A nanobody against a DUF2384 domain-containing protein from Dyella

A tryptophan, the only one in the target sequence, lay in the site where a nanobody was modelled against a DUF2384 domain-containing protein from Dyella. It belonged to a hydrophobic patch formed by helices and bordered by charged side chains. All structures and binding outcomes described here were predicted by computer, and none was measured.

Target sequence: MSSLNRPIHVAFVHISRLAMAIDSDLSRVEEWYESVHILELGGMTAQELVMQGSADLVIGFLRSIRCGERD

Starting nanobody: QVQLVESGGGLVQPGGSLRLSCAASGFTFSSSSILNMGWFRQAPGQGLEAVAAIYLGGSGAYYADSVKGRFTISRDNSKNTLYLQMNSLRAEDTAVYYCAAGTSINIRRASYFDYWGQGTLVTVSS

Co-folded model of the target and the binder:
């Protein structure tokens, strides 16, 4: 267990839980977190956004792709 | 029942452009459990390669390194159609291009997509 940065770890756990409500395969969720760029969030991955303190943007994105408008 | 039908393939010279279309039926982009769509390609004697993919509920996108800056994935919700704009085409882009749709949050790999079209052939010939 890494303790390098507690807020980053807490954000990762929360984001993982939300992402797994969409896709129950943890390996796919972890790959998404590290490598899938989110164009509407500046082309950054979820991991990059969390590392810069923008975990709330990732959470908002996850809510939008599940329950939000698709216009 | 979900169906995907690709069109727009053909023969083109190197440096040319094509736009592929994928008409979807059995679901709508704006109100479905289908989360994402993408383009994959298979060259003769090769495996299936991811080209580009997007989320239908947002604008998250993936592009293979080999196509970044040349290809653009997009969609038109009113026409229920996915597009791939292919510019600066090269001989190595020759392949059958497949449209795919899925429910996984992860849009990186073909195995994460559940529905597939029949493919459209793109030939780039000098």
């Amino acid at each position: 267990m890494s303790s390098l940065n507690r807020p980053i770890h807490v954000a990762f756990v929360h984001i993982s839980r939300l992402a797994m409500a969409i896709d129950s395969d943890l390996s796919r969720v972890e790959e998404w977190y590290e490598s899938v760029h989110i164009l509407e969030l500046g082309g950054m991955t979820a991991q990059e956004l969390v590392m810069q303190g923008s975990a709330d943007l990732v959470i908002g994105f996850l809510r939008s792709i599940r329950c939000g408008e698709r216009d | 029942q979900v169906q995907l039908v690709e069109s727009g393939g053909g023969l083109v010279q190197p440096g040319g452009s094509l736009r592929l279309s994928c008409a979807a039926s059995g679901f709508t982009f704006s109100s479905s459990s289908i989360l994402n769509m993408g383009w994959f390609r298979q060259a003769p004697g090769q495996g299936l390669e991811a080209v580009a993919a997007i989320y239908l509920g947002g604008s998250g996108a993936y592009y293979a390194d080999s196509v970044k800056g040349r290809f653009t994935i997009s969609r038109d919700n009113s026409k229920n159609t996915l597009y791939l704009q292919m510019n600066s085409l090269r001989a190595e882009d020759t392949a059958v291009y497949y449209c795919a749709a899925g429910t996984s949050i992860n849009i990186r790999r073909a195995s994460y997509f559940d529905y597939w079209g029949q493919g459209t052939l793109v030939t780039v010939s000098s």

Numbering ran sequentially along each chain, not by an antibody scheme. Every change was made in the binder and judged against the baseline, the best design up to that point.

The first design carried Y55->I in CDR2, where the tyrosine had hydrogen-bonded to target W32 and rested against target F61 and I65. The predicted outcome, relative to the starting nanobody, was a large loss, and no reliable binding geometry emerged. Isoleucine probably lacked the ring's reach across the patch, and it had no hydroxyl for the tryptophan.

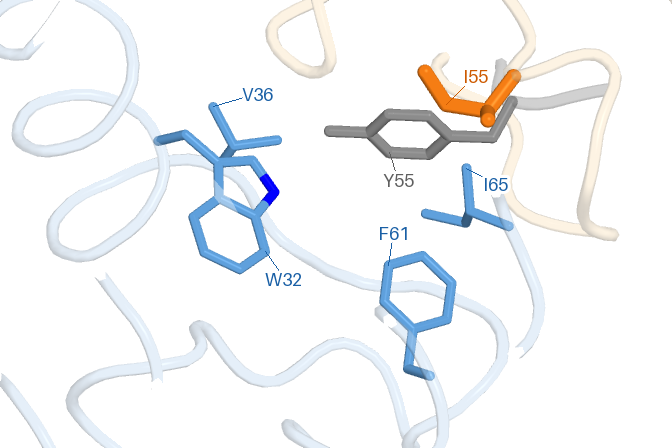
Y55->I beside target W32, F61 and I65, with the old side chain gray, the new one orange and target residues blue. Only one of the repeated predictions is pictured each time, with dashes for its possible hydrogen bonds; the text follows the consensus of the predictions, so the two can differ.

S59->E in CDR2 came with I107->V in CDR3, at positions that had only grazed target E40 and V36, respectively. There was reason to expect stronger binding, and the pair entered the baseline. Both new residues stayed peripheral, but binder A61 gained a backbone hydrogen bond with target L39 and binder Y62 settled against target V36, while binder I105 lost target V29. A small adjustment in seating may have helped, though neither change could be credited alone.

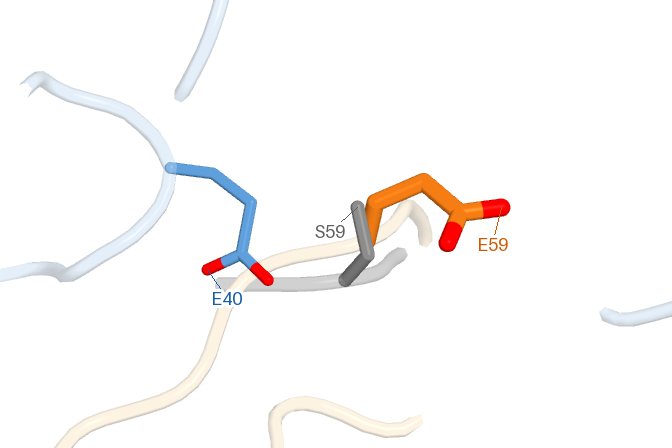
S59->E near target E40, with the old binder superimposed on the new pose.

F29->E in CDR1 was paired with Y112->K in CDR3. The phenylalanine's backbone had bonded to target R70, and the tyrosine had lain against target R28 and E31, hydrogen-bonding to the latter. The pair left the predicted hold far looser than the baseline's, with no dependable placement. Losing either aromatic ring could have been responsible.

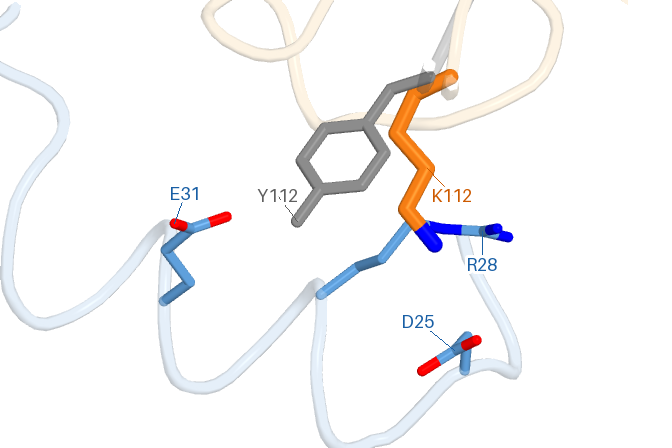
Y112->K overlaid on the earlier pose, near target D25, R28 and E31.

R108->K and R109->K replaced two CDR3 arginines, the first touching target S35 and V36, the second salt-bridged to target E31. The computed hold was neither tighter nor looser, and the baseline stood. The lysines kept a hydrogen bond to S35 and the salt bridge, suggesting that either long, positive side chain could serve.

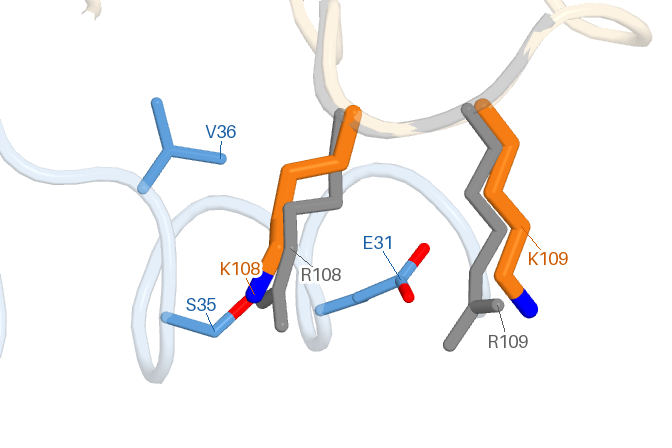
R108->K and R109->K with target E31, S35 and V36.

G58->R altered a CDR2 glycine that had lightly brushed target S64 and E69. Against the baseline, the predicted outcome was a large loss. The arginine made a salt bridge with target E40, bonded to S64 and lay against F61 and I65, but the binder lost contacts with target A19, I22 and R70 elsewhere. Accommodating it apparently disturbed the wider fit.

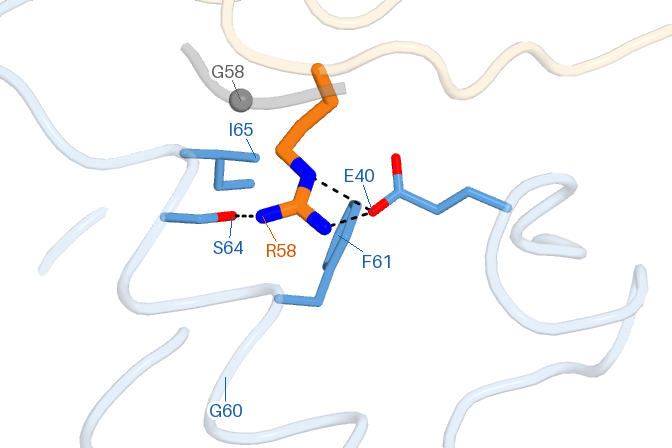
G58->R among target E40, F61, S64 and I65.

N106->P replaced a CDR3 asparagine that had hydrogen-bonded to target E31 and the backbone of target R28 while resting on W32. Much weaker binding was to be expected, and the complex could not be modelled with confidence. Proline could not donate those hydrogen bonds and may also have bent the loop.

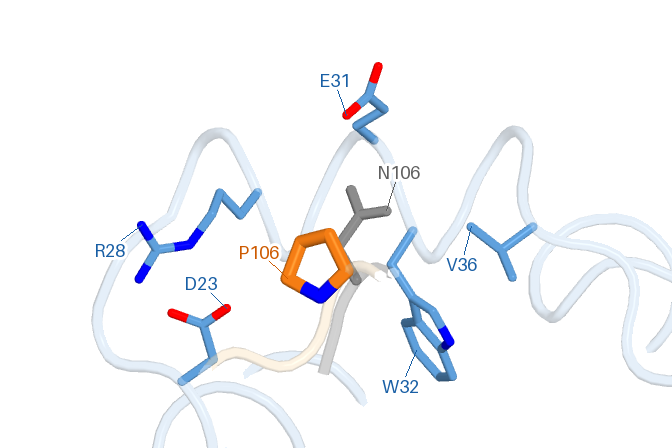
N106->P overlaid on the earlier pose, near target R28, E31 and W32.

L35->K in CDR1 accompanied G57->L in CDR2. The leucine had covered target I22 and I65, and the glycine had skirted target S64, I65 and R70. Together they left the modelled hold far looser. The lysine retained only I22, the new leucine made only glancing contacts, and the CDR1 backbone released target R70. Charge on a hydrophobic surface, crowding in CDR2, or both might have been the cause.

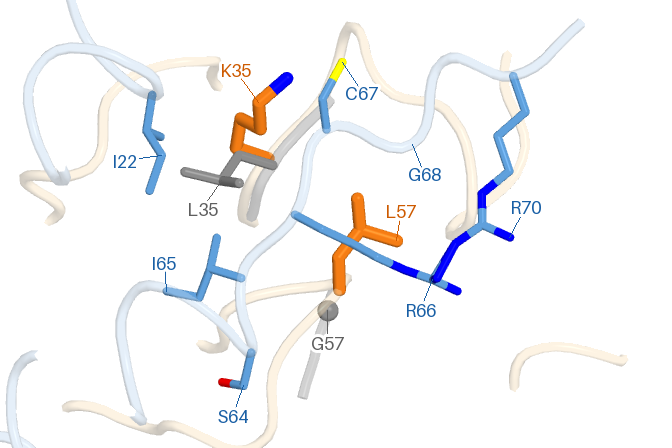
L35->K and G57->L with target I22, S64, I65 and R70.

N106->I and R108->G removed the side chains that had bonded to target R28 and E31 and to target S35, respectively. The predicted effect was a looser hold. Isoleucine lay against target R28, E31, W32 and V36 without hydrogen bonds, and glycine made no lasting contact. The binder shifted, giving up contacts elsewhere with target V36, L39 and R70, so the polar side chains had perhaps kept it in register.

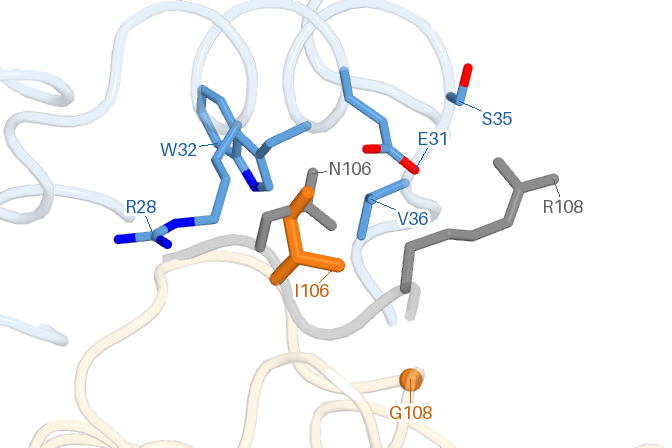
N106->I and R108->G with target R28, E31, W32, S35 and V36.

N106->Y put an aromatic ring where asparagine had met target R28, E31 and W32. The computed outcome was a large loss against the baseline, with no well-defined pose. The position seemed to call for a compact polar side chain.

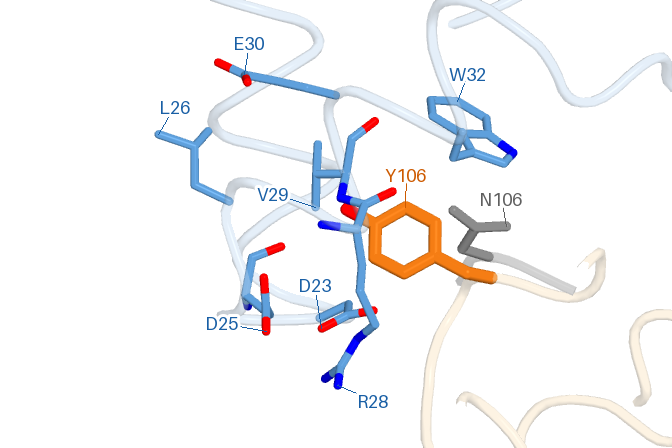
N106->Y overlaid on the earlier pose, near target D23, R28 and W32.

G58->L was combined with I105->F. The glycine had scarcely met target S64 and E69, whereas the CDR3 isoleucine had nestled among target A19, I22, D23, W32 and I65, its backbone bonded to D23. There was reason to expect much weaker binding, and the binder's placement became uncertain. Added bulk at either position could have prevented a close fit.

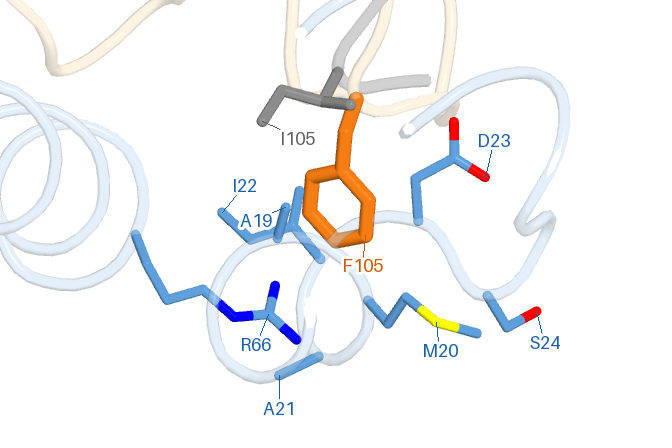
I105->F overlaid on the earlier pose, near target A19, I22 and D23.

S32->W, at a CDR1 serine whose backbone had bonded to target R70, left the predicted hold far looser than the baseline's. No trustworthy pose resulted. A backbone bond does not require serine, so the likelier difficulty was fitting a large ring into the loop.

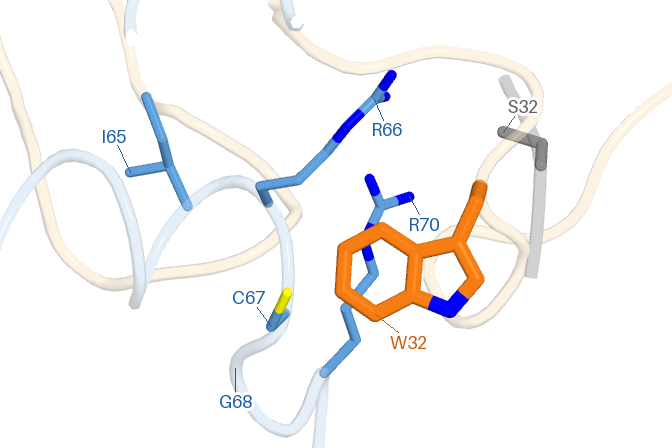
S32->W overlaid on the earlier pose, near target I65, C67 and R70.

G57->Y replaced the glycine lying just within reach of target S64, I65 and R70. The computed effect was a much looser hold, without a settled binding geometry. The loop may have needed glycine's small size or its backbone freedom.

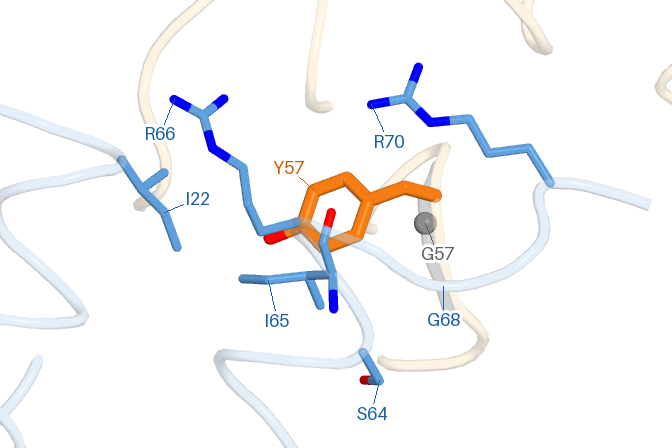
G57->Y overlaid on the earlier pose, near target S64, I65 and R70.

G57->I changed the same glycine alongside S104->Y, at a CDR3 serine that had hydrogen-bonded to target D23 and R28. The predicted outcome was a large loss, and no convincing complex formed. Crowding at binder position 57 would have fitted the earlier results, leaving the serine's share unknown.

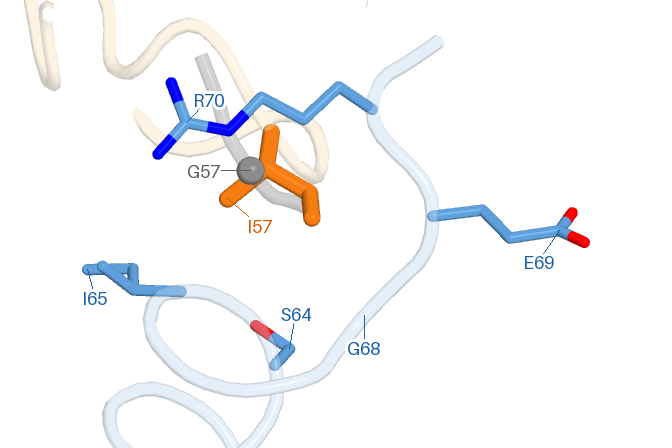
G57->I with target S64, I65, E69 and R70.

R108->S shortened the side chain that had bonded to target S35 and leaned on V36. Weaker binding than the baseline's was to be expected. Serine only brushed target E31 and V36, and binder N77 lost its bond to the backbone of target R70. Since lysine had been tolerated here, reach probably mattered, perhaps along with charge.

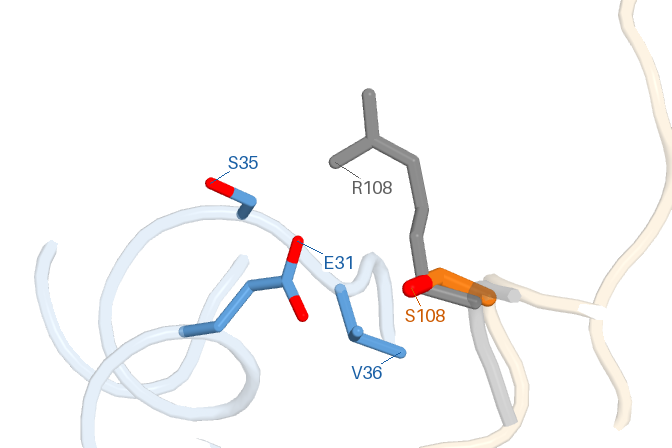
R108->S with target E31, S35 and V36.

I34->V in CDR1 and L56->I in CDR2 altered two neighbours of target R70, which the first had held through its backbone and the second by packing. They left the modelled hold far looser. Neither new residue kept a steady contact, the other CDR1 bonds to R70 disappeared, and binder Y62 parted from target V36. Small differences in side-chain shape may have rearranged the loops.

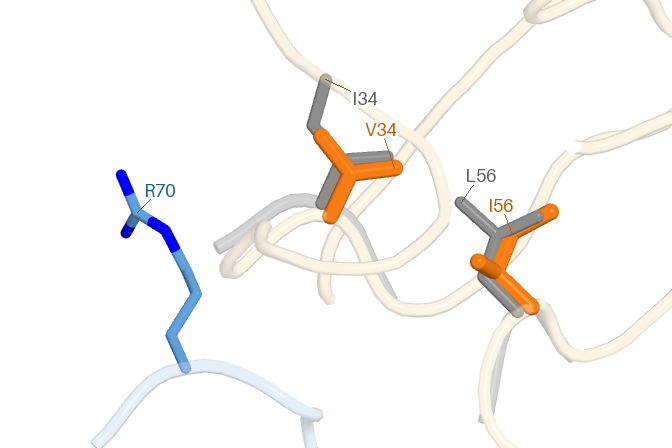
I34->V and L56->I near target R70.

I105->L moved a methyl branch in the residue surrounded by target A19, I22, D23, W32 and I65. The predicted effect was a looser hold. Leucine kept the backbone bond to D23 and touched target A19, W32 and L62, but no longer pressed against I22, D23 or I65. The pocket appeared to select for shape as well as hydrophobicity.

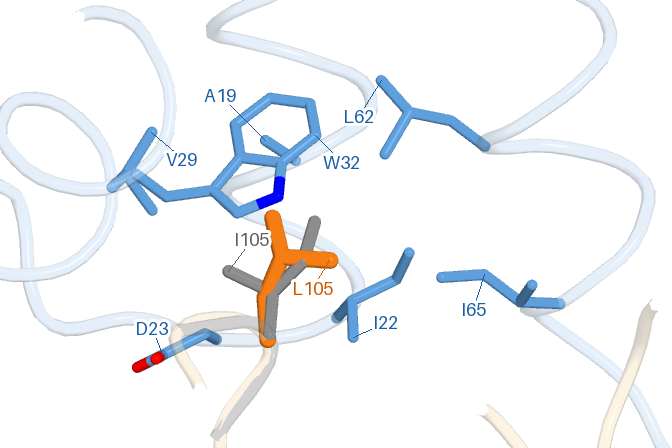
I105->L among target A19, I22, D23, W32, L62 and I65.

G58->Q placed a neutral, polar side chain where glycine had grazed target S64 and E69. The computed outcome was a large loss against the baseline, with no reliable pose. Charged, neutral polar and, in a pair, hydrophobic replacements had now fared alike, pointing to size or backbone conformation as the constraint.

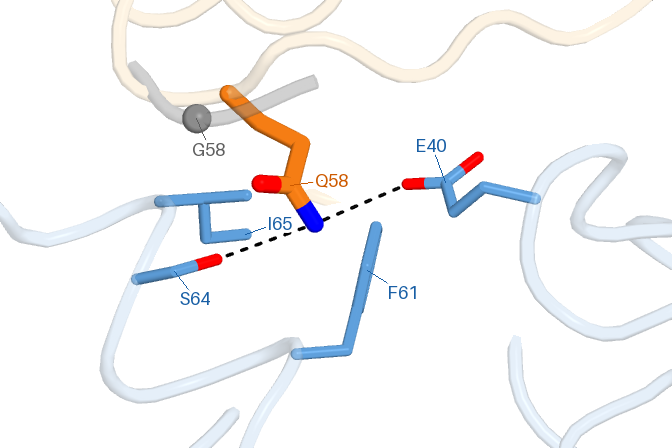
G58->Q with target E40, F61, S64 and I65.

Y62->H exchanged the CDR2 ring that had rested on target V36. There was reason to expect much stronger binding, and this design became the baseline. Histidine kept that contact and added a hydrogen bond to the backbone of target H37, plausibly because its smaller ring placed a nitrogen beside the target's loop. The CDR1 backbone bonds to target R70 vanished, suggesting that their loss alone had not explained the earlier setbacks.

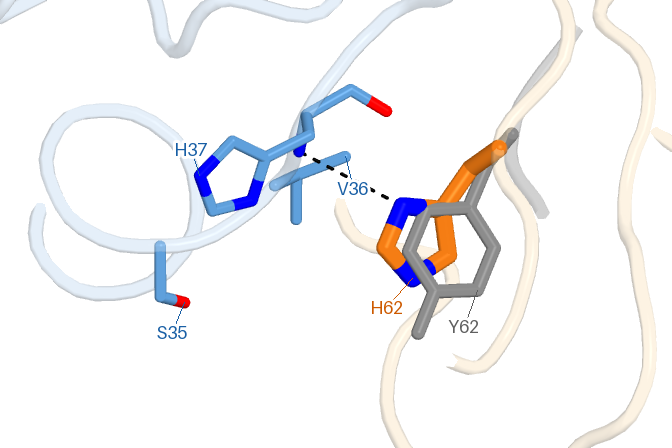
Y62->H with target S35, V36 and H37.

G60->N altered a CDR2 glycine that had lightly touched target I38, E40 and F61. It left the predicted hold far looser than the new baseline's. Asparagine bonded to target E40 and S64 and lay against F61 and I65, but binder Y55 lost its bond to target W32, and binder A61 lost its backbone bonds to target L39 and E40. The new contacts seemed to have displaced more valuable ones.

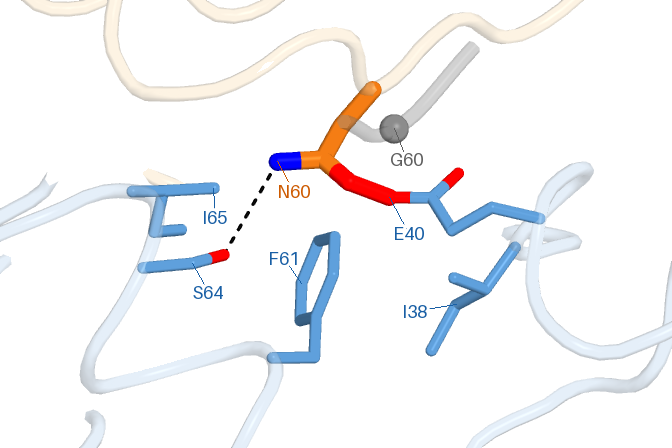
G60->N among target I38, E40, F61, S64 and I65.

The best design overall carried S59->E, I107->V and Y62->H. Its interface was modelled with confidence, and its predicted binding was far better than the starting nanobody's.

Final sequence: QVQLVESGGGLVQPGGSLRLSCAASGFTFSSSSILNMGWFRQAPGQGLEAVAAIYLGGEGAHYADSVKGRFTISRDNSKNTLYLQMNSLRAEDTAVYYCAAGTSINVRRASYFDYWGQGTLVTVSS

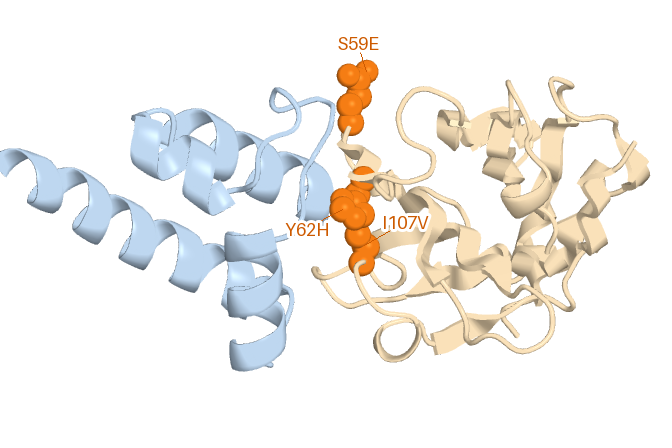
The final complex, with the target pale blue, the binder pale orange and the side chains that differ from the start as orange spheres.

The predictions favored a binder that covered the hydrophobic patch around target W32 with closely fitted side chains: isoleucine at 105, tyrosine at 55 and, on less direct evidence, leucine at 35. Along the polar rim they favored a compact hydrogen-bonding asparagine at binder position 106 and long, positive side chains at 108 and 109, facing target S35 and E31. Binder S104 and Y112 added hydrogen bonds there, though neither was changed alone. The clearest single gain came from histidine at binder position 62, which joined binder A61 in bonding to the backbone of the target loop running from V36 to E40.

The predictions disfavored side chains in place of the binder's glycines at 57, 58 and 60, even when these made new contacts. They also disfavored a bulky ring at binder position 32 and the joint reshaping of binder I34 and L56, whereas the CDR1 backbone bonds to target R70 appeared dispensable.